Client: The target is an ASCH domain-containing protein from Eubacteriales, possibly just one domain of it: MILFKPEHVEPILSGCKTQTRRLGKKRWKVGSVHQCRLSYRMEPFAYVRVTAVRRERLGNITDDDARREGYLSVEAYREAFERIYGFWDPDVDVWVVDFELVRQS

The starting minibinder is: DENLEHMADLIYYALDKFPDDPDKQEKYAIKVVKRYSKSYDKEDIKLAIEVLEEELGSEPEEKRKKYKKLFKKLKKFVESLK

The two are predicted to dock like this:
């Protein structure tokens, strides 16, 4: 299971958002399929297959990466990251999860 | 606009950042839970903490014992929320 913000639902369903960066523990592995939910209690709005997992320095994010995250630029992503986590430190490492939308029924 | 998976990420980040300082881990984790409690029901926060505790079950026994004490304190703190 992967939780997403409401603003990411449409980008995920359209295939525009294919990446997420997460602090902390590696939670997902390549090849696994996960429910996408807004909360632990809500039904999934989509299913995704993890296509890559890698460790990157947060500050190495590019504008192309930011667009895959569903943001217009690195600056927009940085502002969102700060609001989400409460800080921005370009030297911390994050897990970068690449994924693709899968059809479920 | 935040989700509870990000709360769990921050709690785990504190464990990794202060690996041998349980007081700093606790202070940081409580501050994180307080922040998210402004936007989420305490039952959802409790569930997120339980999910994170289960995810840490793969850690070495000595770390699991230390984390179990922290999670007991976090759950008690969540019960005190409105």
């Amino acid at each position: 299971m992967i939780l997403f913000k409401p603003e990411h639902v449409e980008p995920i369903l359209s295939g525009c958002k294919t990446q997420t960066r997460r602090l902390g523990k590696k939670r997902w592995k390549v090849g696994s399929v996960h429910q996408c939910r807004l909360s632990y209690r809500m039904e999934p709005f989509a299913y995704v297959r993890v296509t890559a997992v890698r460790r990157e320095r947060l500050g190495n994010i590019t504008d192309d990466d930011a667009r895959r995250e569903g943001y217009l630029s690195v600056e927009a992503y940085r502002e969102a990251f700060e609001r989400i986590y409460g800080f921005w430190d370009p030297d911390v490492d994050v897990w970068v999860v690449d994924f693709e939308l899968v059809r479920q029924s | 606009d935040e989700n509870l998976e990000h709360m769990a990420d921050l709690i785990y980040y504190a464990l990794d950042k202060f690996p041998d300082d349980p007081d700093k881990q606790e202070k940081y984790a409580i501050k994180v839970v307080k922040r998210y409690s402004k936007s989420y029901d305490k039952e959802d926060i409790k569930l997120a903490i339980e999910v994170l505790e289960e995810e840490l079950g793969s850690e070495p026994e000595e770390k699991r014992k230390k984390y179990k004490k922290l999670f007991k304190k976090l759950k008690k703190f969540v019960e005190s929320l409105k």

Consultant: All structures and binding effects here are computed predictions, not measurements.

Client: In the binder's opening loop, N3 rests against target L3 and hydrogen-bonds to its backbone. Is N3->T a gain-of-affinity swap?

Consultant: Yes, predicted affinity improves, and this becomes the baseline. Threonine gives up the bond but contacts target L3, F4 and K5, while binder H6 reaches target R22. The broader packing probably outweighs the loss.

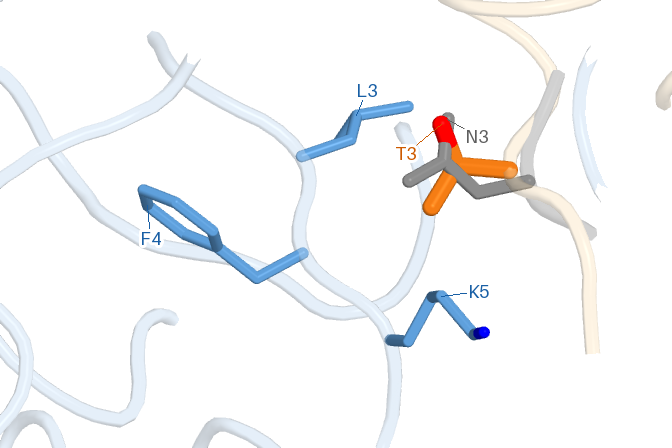
N3->T beside target L3, F4 and K5, with the old side chain gray, the new one orange and target residues blue. These views use one predicted model apiece and draw its polar contacts as dashes; the text counts only contacts that most of the models share.

Client: Binder D1 only grazes target K5. Is D1->S an improvement over the baseline?

Consultant: Yes, a predicted improvement, so it stays. Serine lightly touches target K5, P6 and E7. The aspartate lies near target E7 in the starting model, so removing its charge may relieve repulsion.

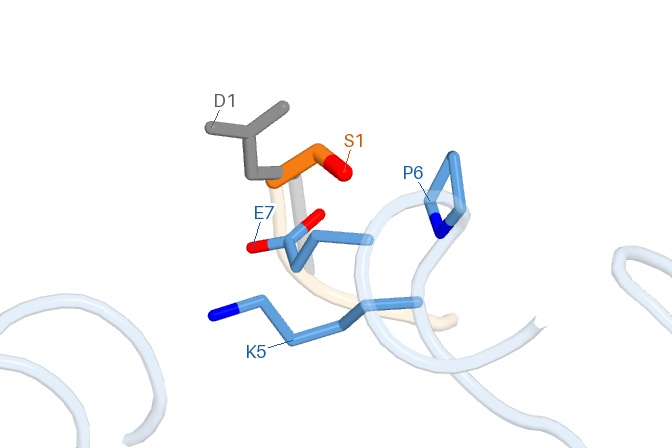
D1->S with target K5, P6 and E7.

Client: In helix 1, binder E5 contacts target I2, L3 and W28, bonds to the L3 backbone and forms a salt bridge with R22. How does E5->V compare?

Consultant: It probably underperforms the baseline by a wide margin. Valine keeps only the L3 contact, and the binder's opening loop loses packing too. It is likely too short, and it has no polar tip.

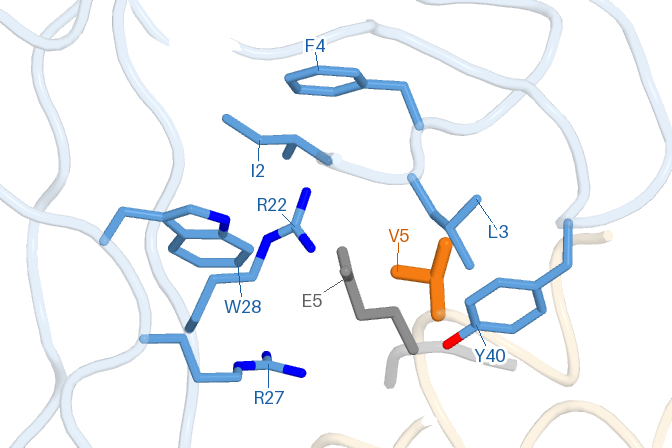
E5->V with target I2, L3, R22 and W28.

Client: Binder E43, in helix 3, just brushes target R41. Does E43->D gain affinity?

Consultant: No, predicted affinity is essentially unchanged, so E43 remains. Aspartate makes no lasting contact, but there is little to lose.

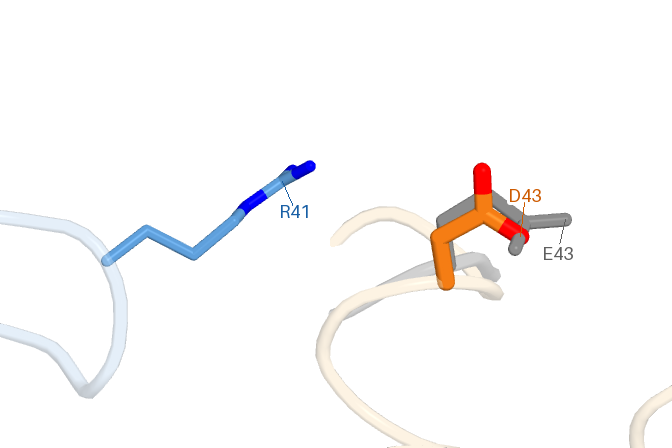
E43->D with target R41.

Client: Binder Y36, in helix 2, hydrogen-bonds to the backbone of target I84. Is Y36->E an improvement?

Consultant: No, the prediction is a large step backward. Glutamate doesn't engage the target, and the binder's opening loop loses contacts with target L3, F4 and I84. The cause may be less the missing bond than a negative charge near backbone carbonyls.

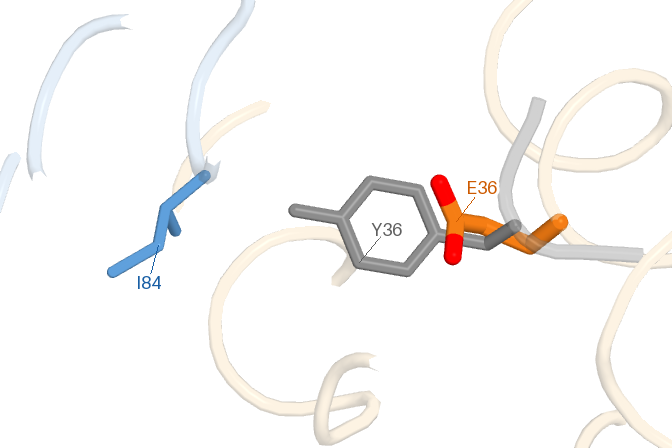
Y36->E with target I84.

Client: Binder E5 still has its packing, its bond to the target L3 backbone and its salt bridge to target R22. How does E5->Q fare?

Consultant: It probably outperforms the baseline, and replaces it. Glutamine hydrogen-bonds to target R22 and the backbones of M1 and L3, and lies against L3, R27 and W28. Its amide both donates and accepts hydrogen bonds, which seems to suit this site better than a charge.

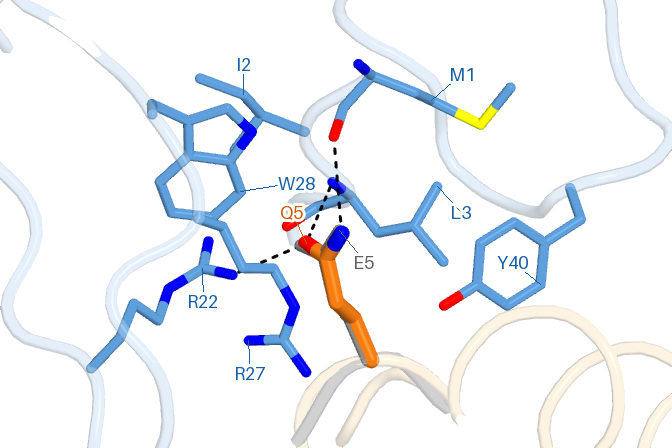
E5->Q with target M1, L3, R22, R27 and W28.

Client: In the loop after helix 3, binder S58 skims target K25 and binder E59 forms a salt bridge with it. Does S58->Q + E59->I raise affinity?

Consultant: No, predicted affinity holds level, and neither is kept. Glutamine makes no stable contact, and isoleucine only grazes K25. The bridge may be worth little, though paired swaps could mask each other.

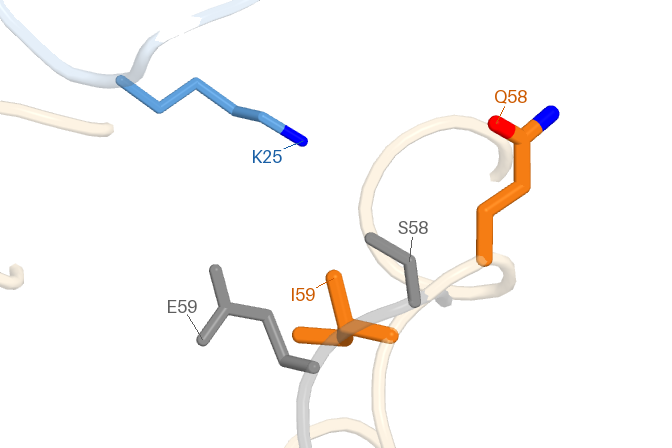
S58->Q + E59->I with target K25.

Client: Binder Y28, in helix 2, lightly touches target F87. Is Y28->F an improvement?

Consultant: No, it's predicted to be on par, so tyrosine stays. The faint contact disappears, suggesting it contributes little.

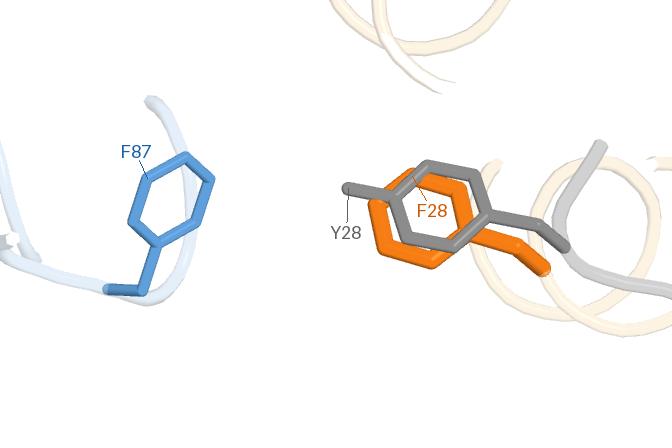
Y28->F with target F87.

Client: Binder Y13, in helix 1, sits against target L23, F87 and V92. How does Y13->F compare?

Consultant: It probably matches the baseline, which stands. Phenylalanine keeps those contacts, so this hydrophobic patch appears to use the ring and not the hydroxyl.

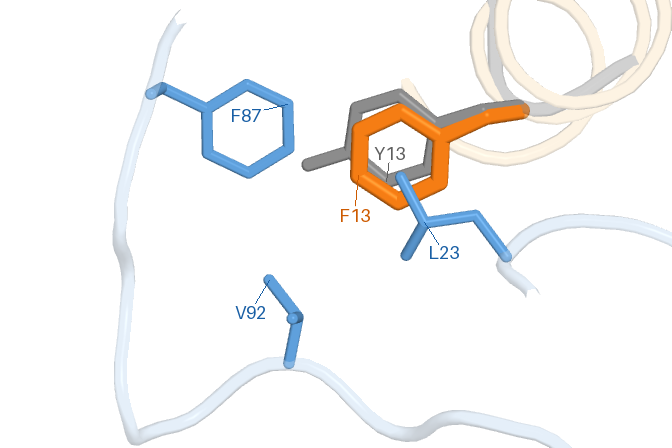
Y13->F with target L23, F87 and V92.

Client: Binder Q5 bonds to target M1, L3 and R22 and lies against R27 and W28. Is Q5->M a gain-of-affinity swap?

Consultant: No, it reduces predicted affinity. Methionine fits against target I2, L3, R27 and W28 but forms none of the hydrogen bonds. Reach alone is apparently not enough.

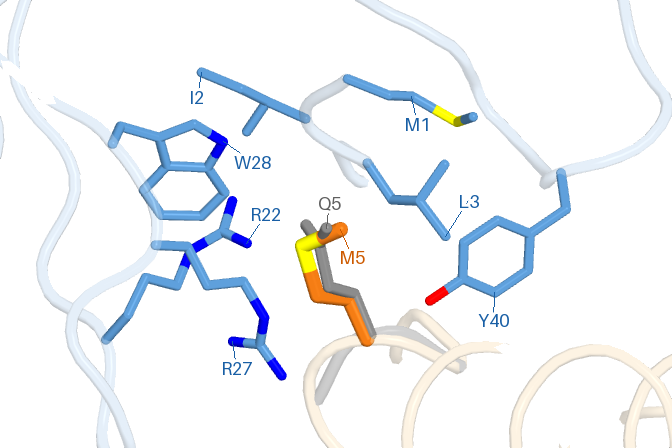
Q5->M with target M1, I2, L3, R22, R27 and W28.

Client: Binder L10, in helix 1, leans on target Y85. Does L10->W improve on the baseline?

Consultant: No, it's a predicted step backward. Tryptophan touches target L23, Y85 and F87, but binder D9 loses its hold on Y85, and binder Y36 its bond to target I84. The bulky ring probably crowds its neighbours out of place.

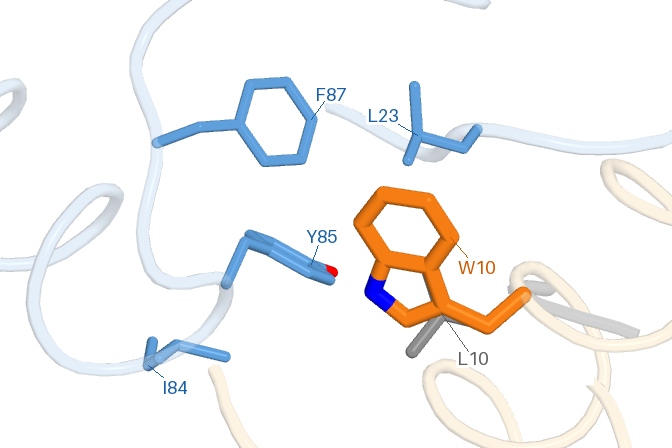
L10->W with target L23, I84, Y85 and F87.

Client: Binder E43 still only brushes target R41. How does E43->D compare now that the baseline carries Q5?

Consultant: It probably matches this baseline too, and is left out. A backbone-mediated hydrogen bond with R41 appears, without evident benefit.

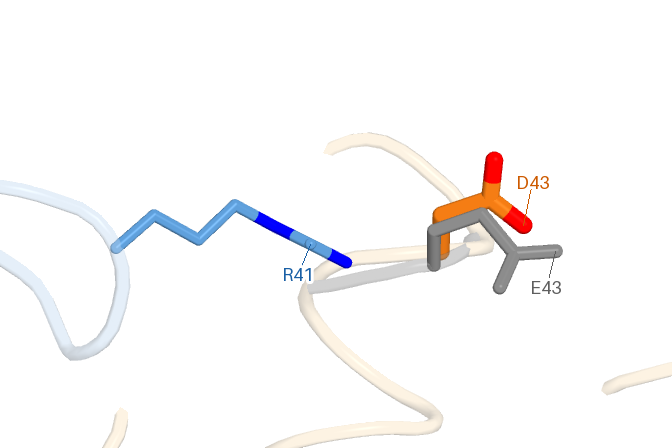
E43->D with target R41.

Client: Back to binder Q5, with its bonds to target R22 and the M1 and L3 backbones. Does Q5->S gain affinity?

Consultant: No, predicted affinity falls sharply. Serine bonds to target R22 and R27 and touches L3, but loses the backbone bonds and the W28 contact. With valine and methionine, this suggests the position needs both length and polarity.

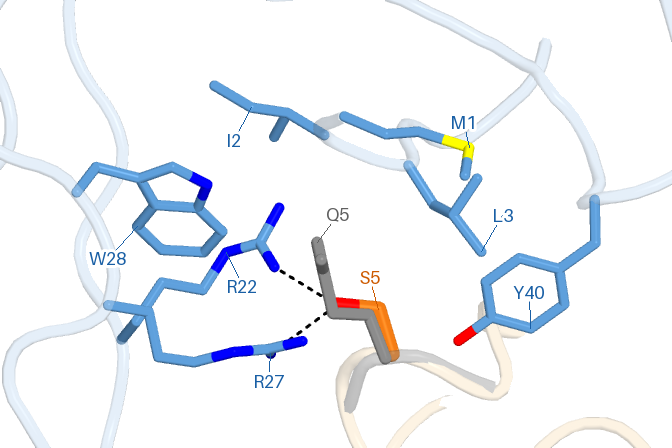
Q5->S with target M1, L3, R22, R27 and W28.

Client: Binder R35, in helix 2, hydrogen-bonds to the backbones of target R83 and I84. Is R35->L an improvement?

Consultant: No, it's a step backward in the predictions. Leucine finds no lasting contact. Arginine likely caps free carbonyls at the end of that target helix, which a hydrocarbon side chain cannot do.

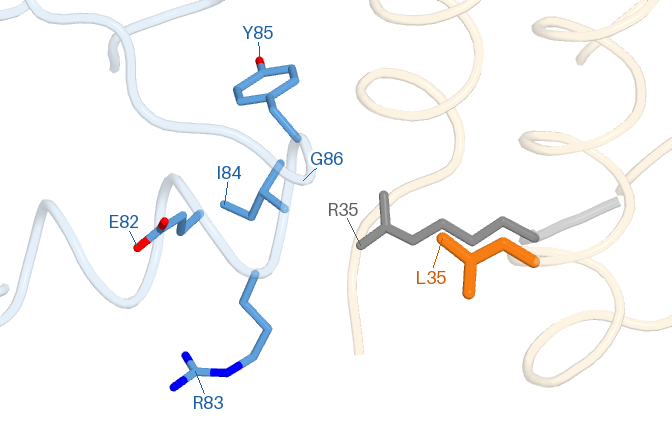
R35->L with target E82 through G86.

Client: Binder D16, in helix 1, has no stable contact with the target. How does D16->E fare?

Consultant: It probably outperforms the baseline, and is carried forward. The longer side chain just reaches target G24, too faint a touch to explain the gain.

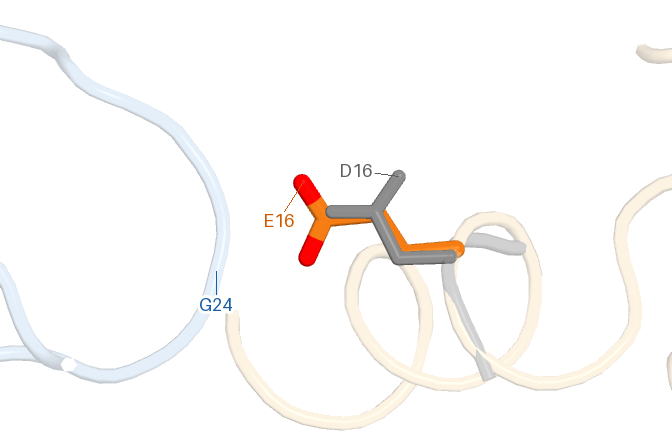
D16->E with target G24.

Client: Binder E2 rests on target I84, while binder D41, in the loop before helix 3, now has no firm target contact. Does E2->G + D41->S raise affinity?

Consultant: Yes, predicted affinity improves, and both join the baseline. Binder G2 and S1 form backbone-to-backbone bonds with target I84 and R83, respectively. Binder S41 stays clear of the target, and binder L47 meets target R41. Glycine's flexibility may let the loop settle closer, but neither swap can be credited alone.

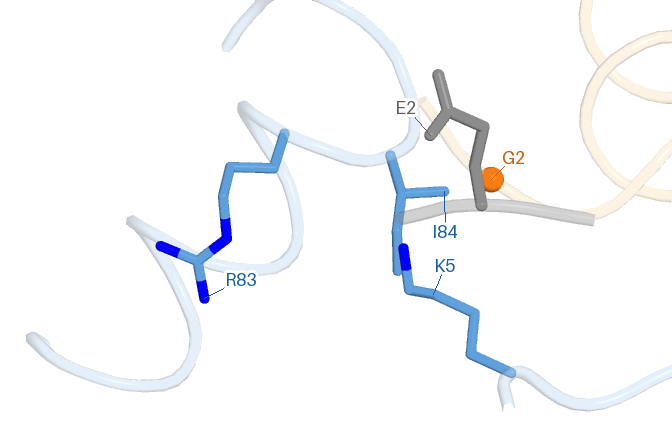
E2->G with target K5, R83 and I84.

Client: Binder Y36 still bonds to the target I84 backbone. Is Y36->Q an improvement?

Consultant: No, it's predicted to be on par, and tyrosine stays. Glutamine loses the bond at no apparent cost. That points to charge as glutamate's problem here, although the baseline has since changed.

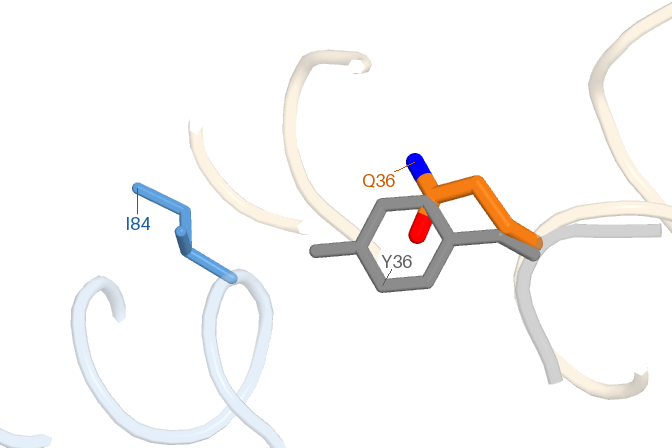
Y36->Q with target I84.

Client: Binder L4, in helix 1, skims target Y40. How does L4->M compare?

Consultant: It probably matches the baseline, so it isn't adopted. Methionine sits more firmly on Y40 while binder A48 loses touch with it, perhaps an even trade.

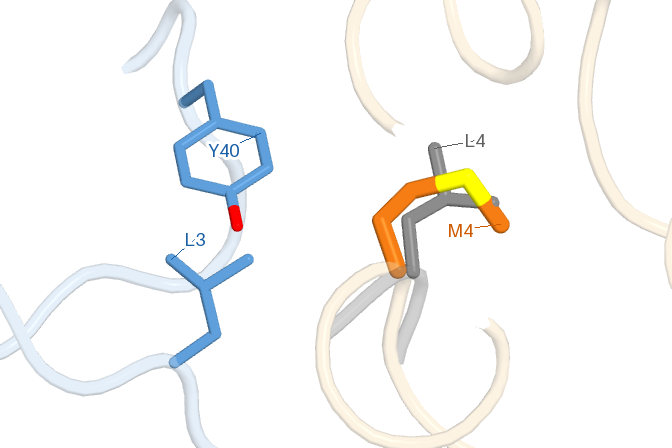
L4->M with target L3 and Y40.

Client: Binder D9, in helix 1, contacts target L23, hydrogen-bonds to Y85 and pairs with R27. Binder D44, in helix 3, pairs with target R41. Does D9->Y + D44->E gain affinity?

Consultant: No, predicted affinity drops steeply. Tyrosine lies against target R22, L23, R27 and W28 and bonds to R27, but leaves Y85. Glutamate doesn't hold R41. Losing both salt bridges and the Y85 bond is the likely cost, though the blame can't be divided.

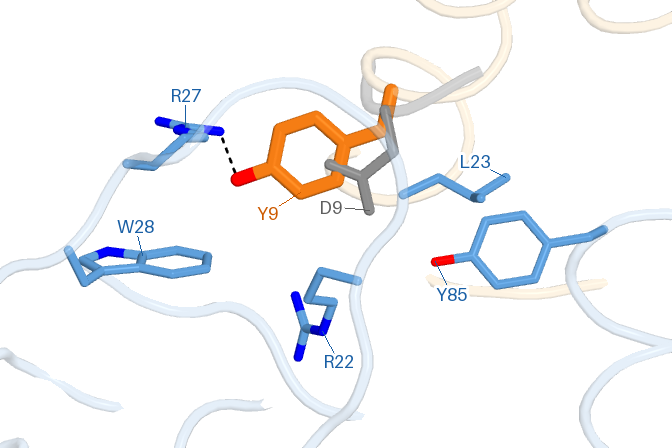
D9->Y with target R22, L23, R27, W28 and Y85.

Client: Which design comes out best overall?

Consultant: The one carrying D1->S + E2->G + N3->T + E5->Q + D16->E + D41->S. It is predicted to bind far better than the start, with a confidently modelled interface: SGTLQHMADLIYYALEKFPDDPDKQEKYAIKVVKRYSKSYSKEDIKLAIEVLEEELGSEPEEKRKKYKKLFKKLKKFVESLK

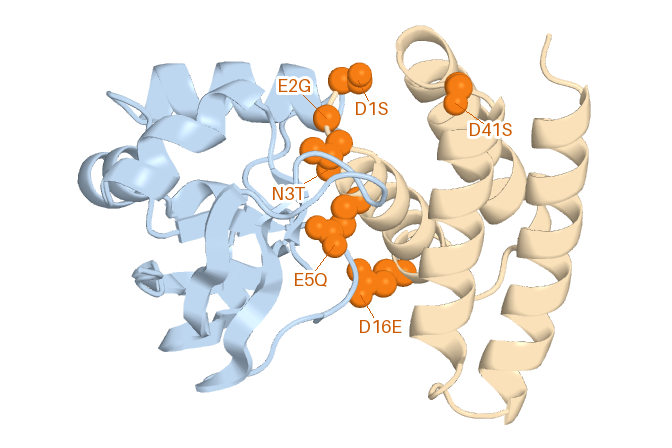
The final complex, with the target pale blue, the binder pale orange and side chains that differ from the start as orange spheres.

Client: So what does this target want from a binder?

Consultant: The predictions favor a long, neutral, polar side chain at binder position 5, with glutamine bonding to target R22 and the M1 and L3 backbones. They also favor small, uncharged residues at binder positions 1 to 3, lying along target L3 to K5 and meeting the R83 and I84 backbones. Arginine at binder 35 serves those same backbones.

For the target's hydrophobic patch, they favor leucine at binder 10 against Y85 and an aromatic ring at binder 13 against F87. Aspartates at binder 9 and 44, facing target R27 and R41, look worth keeping, though they are only changed together. Glutamate is preferred at binder 16 for unclear reasons, while 4, 28, 43, 58 and 59 tolerate the swaps tried.

The things to avoid are short or nonpolar residues at binder 5, tryptophan's bulk at 10, a nonpolar residue at 35 and a negative charge at 36. Extra packing is not expected to help when it costs the key polar bonds.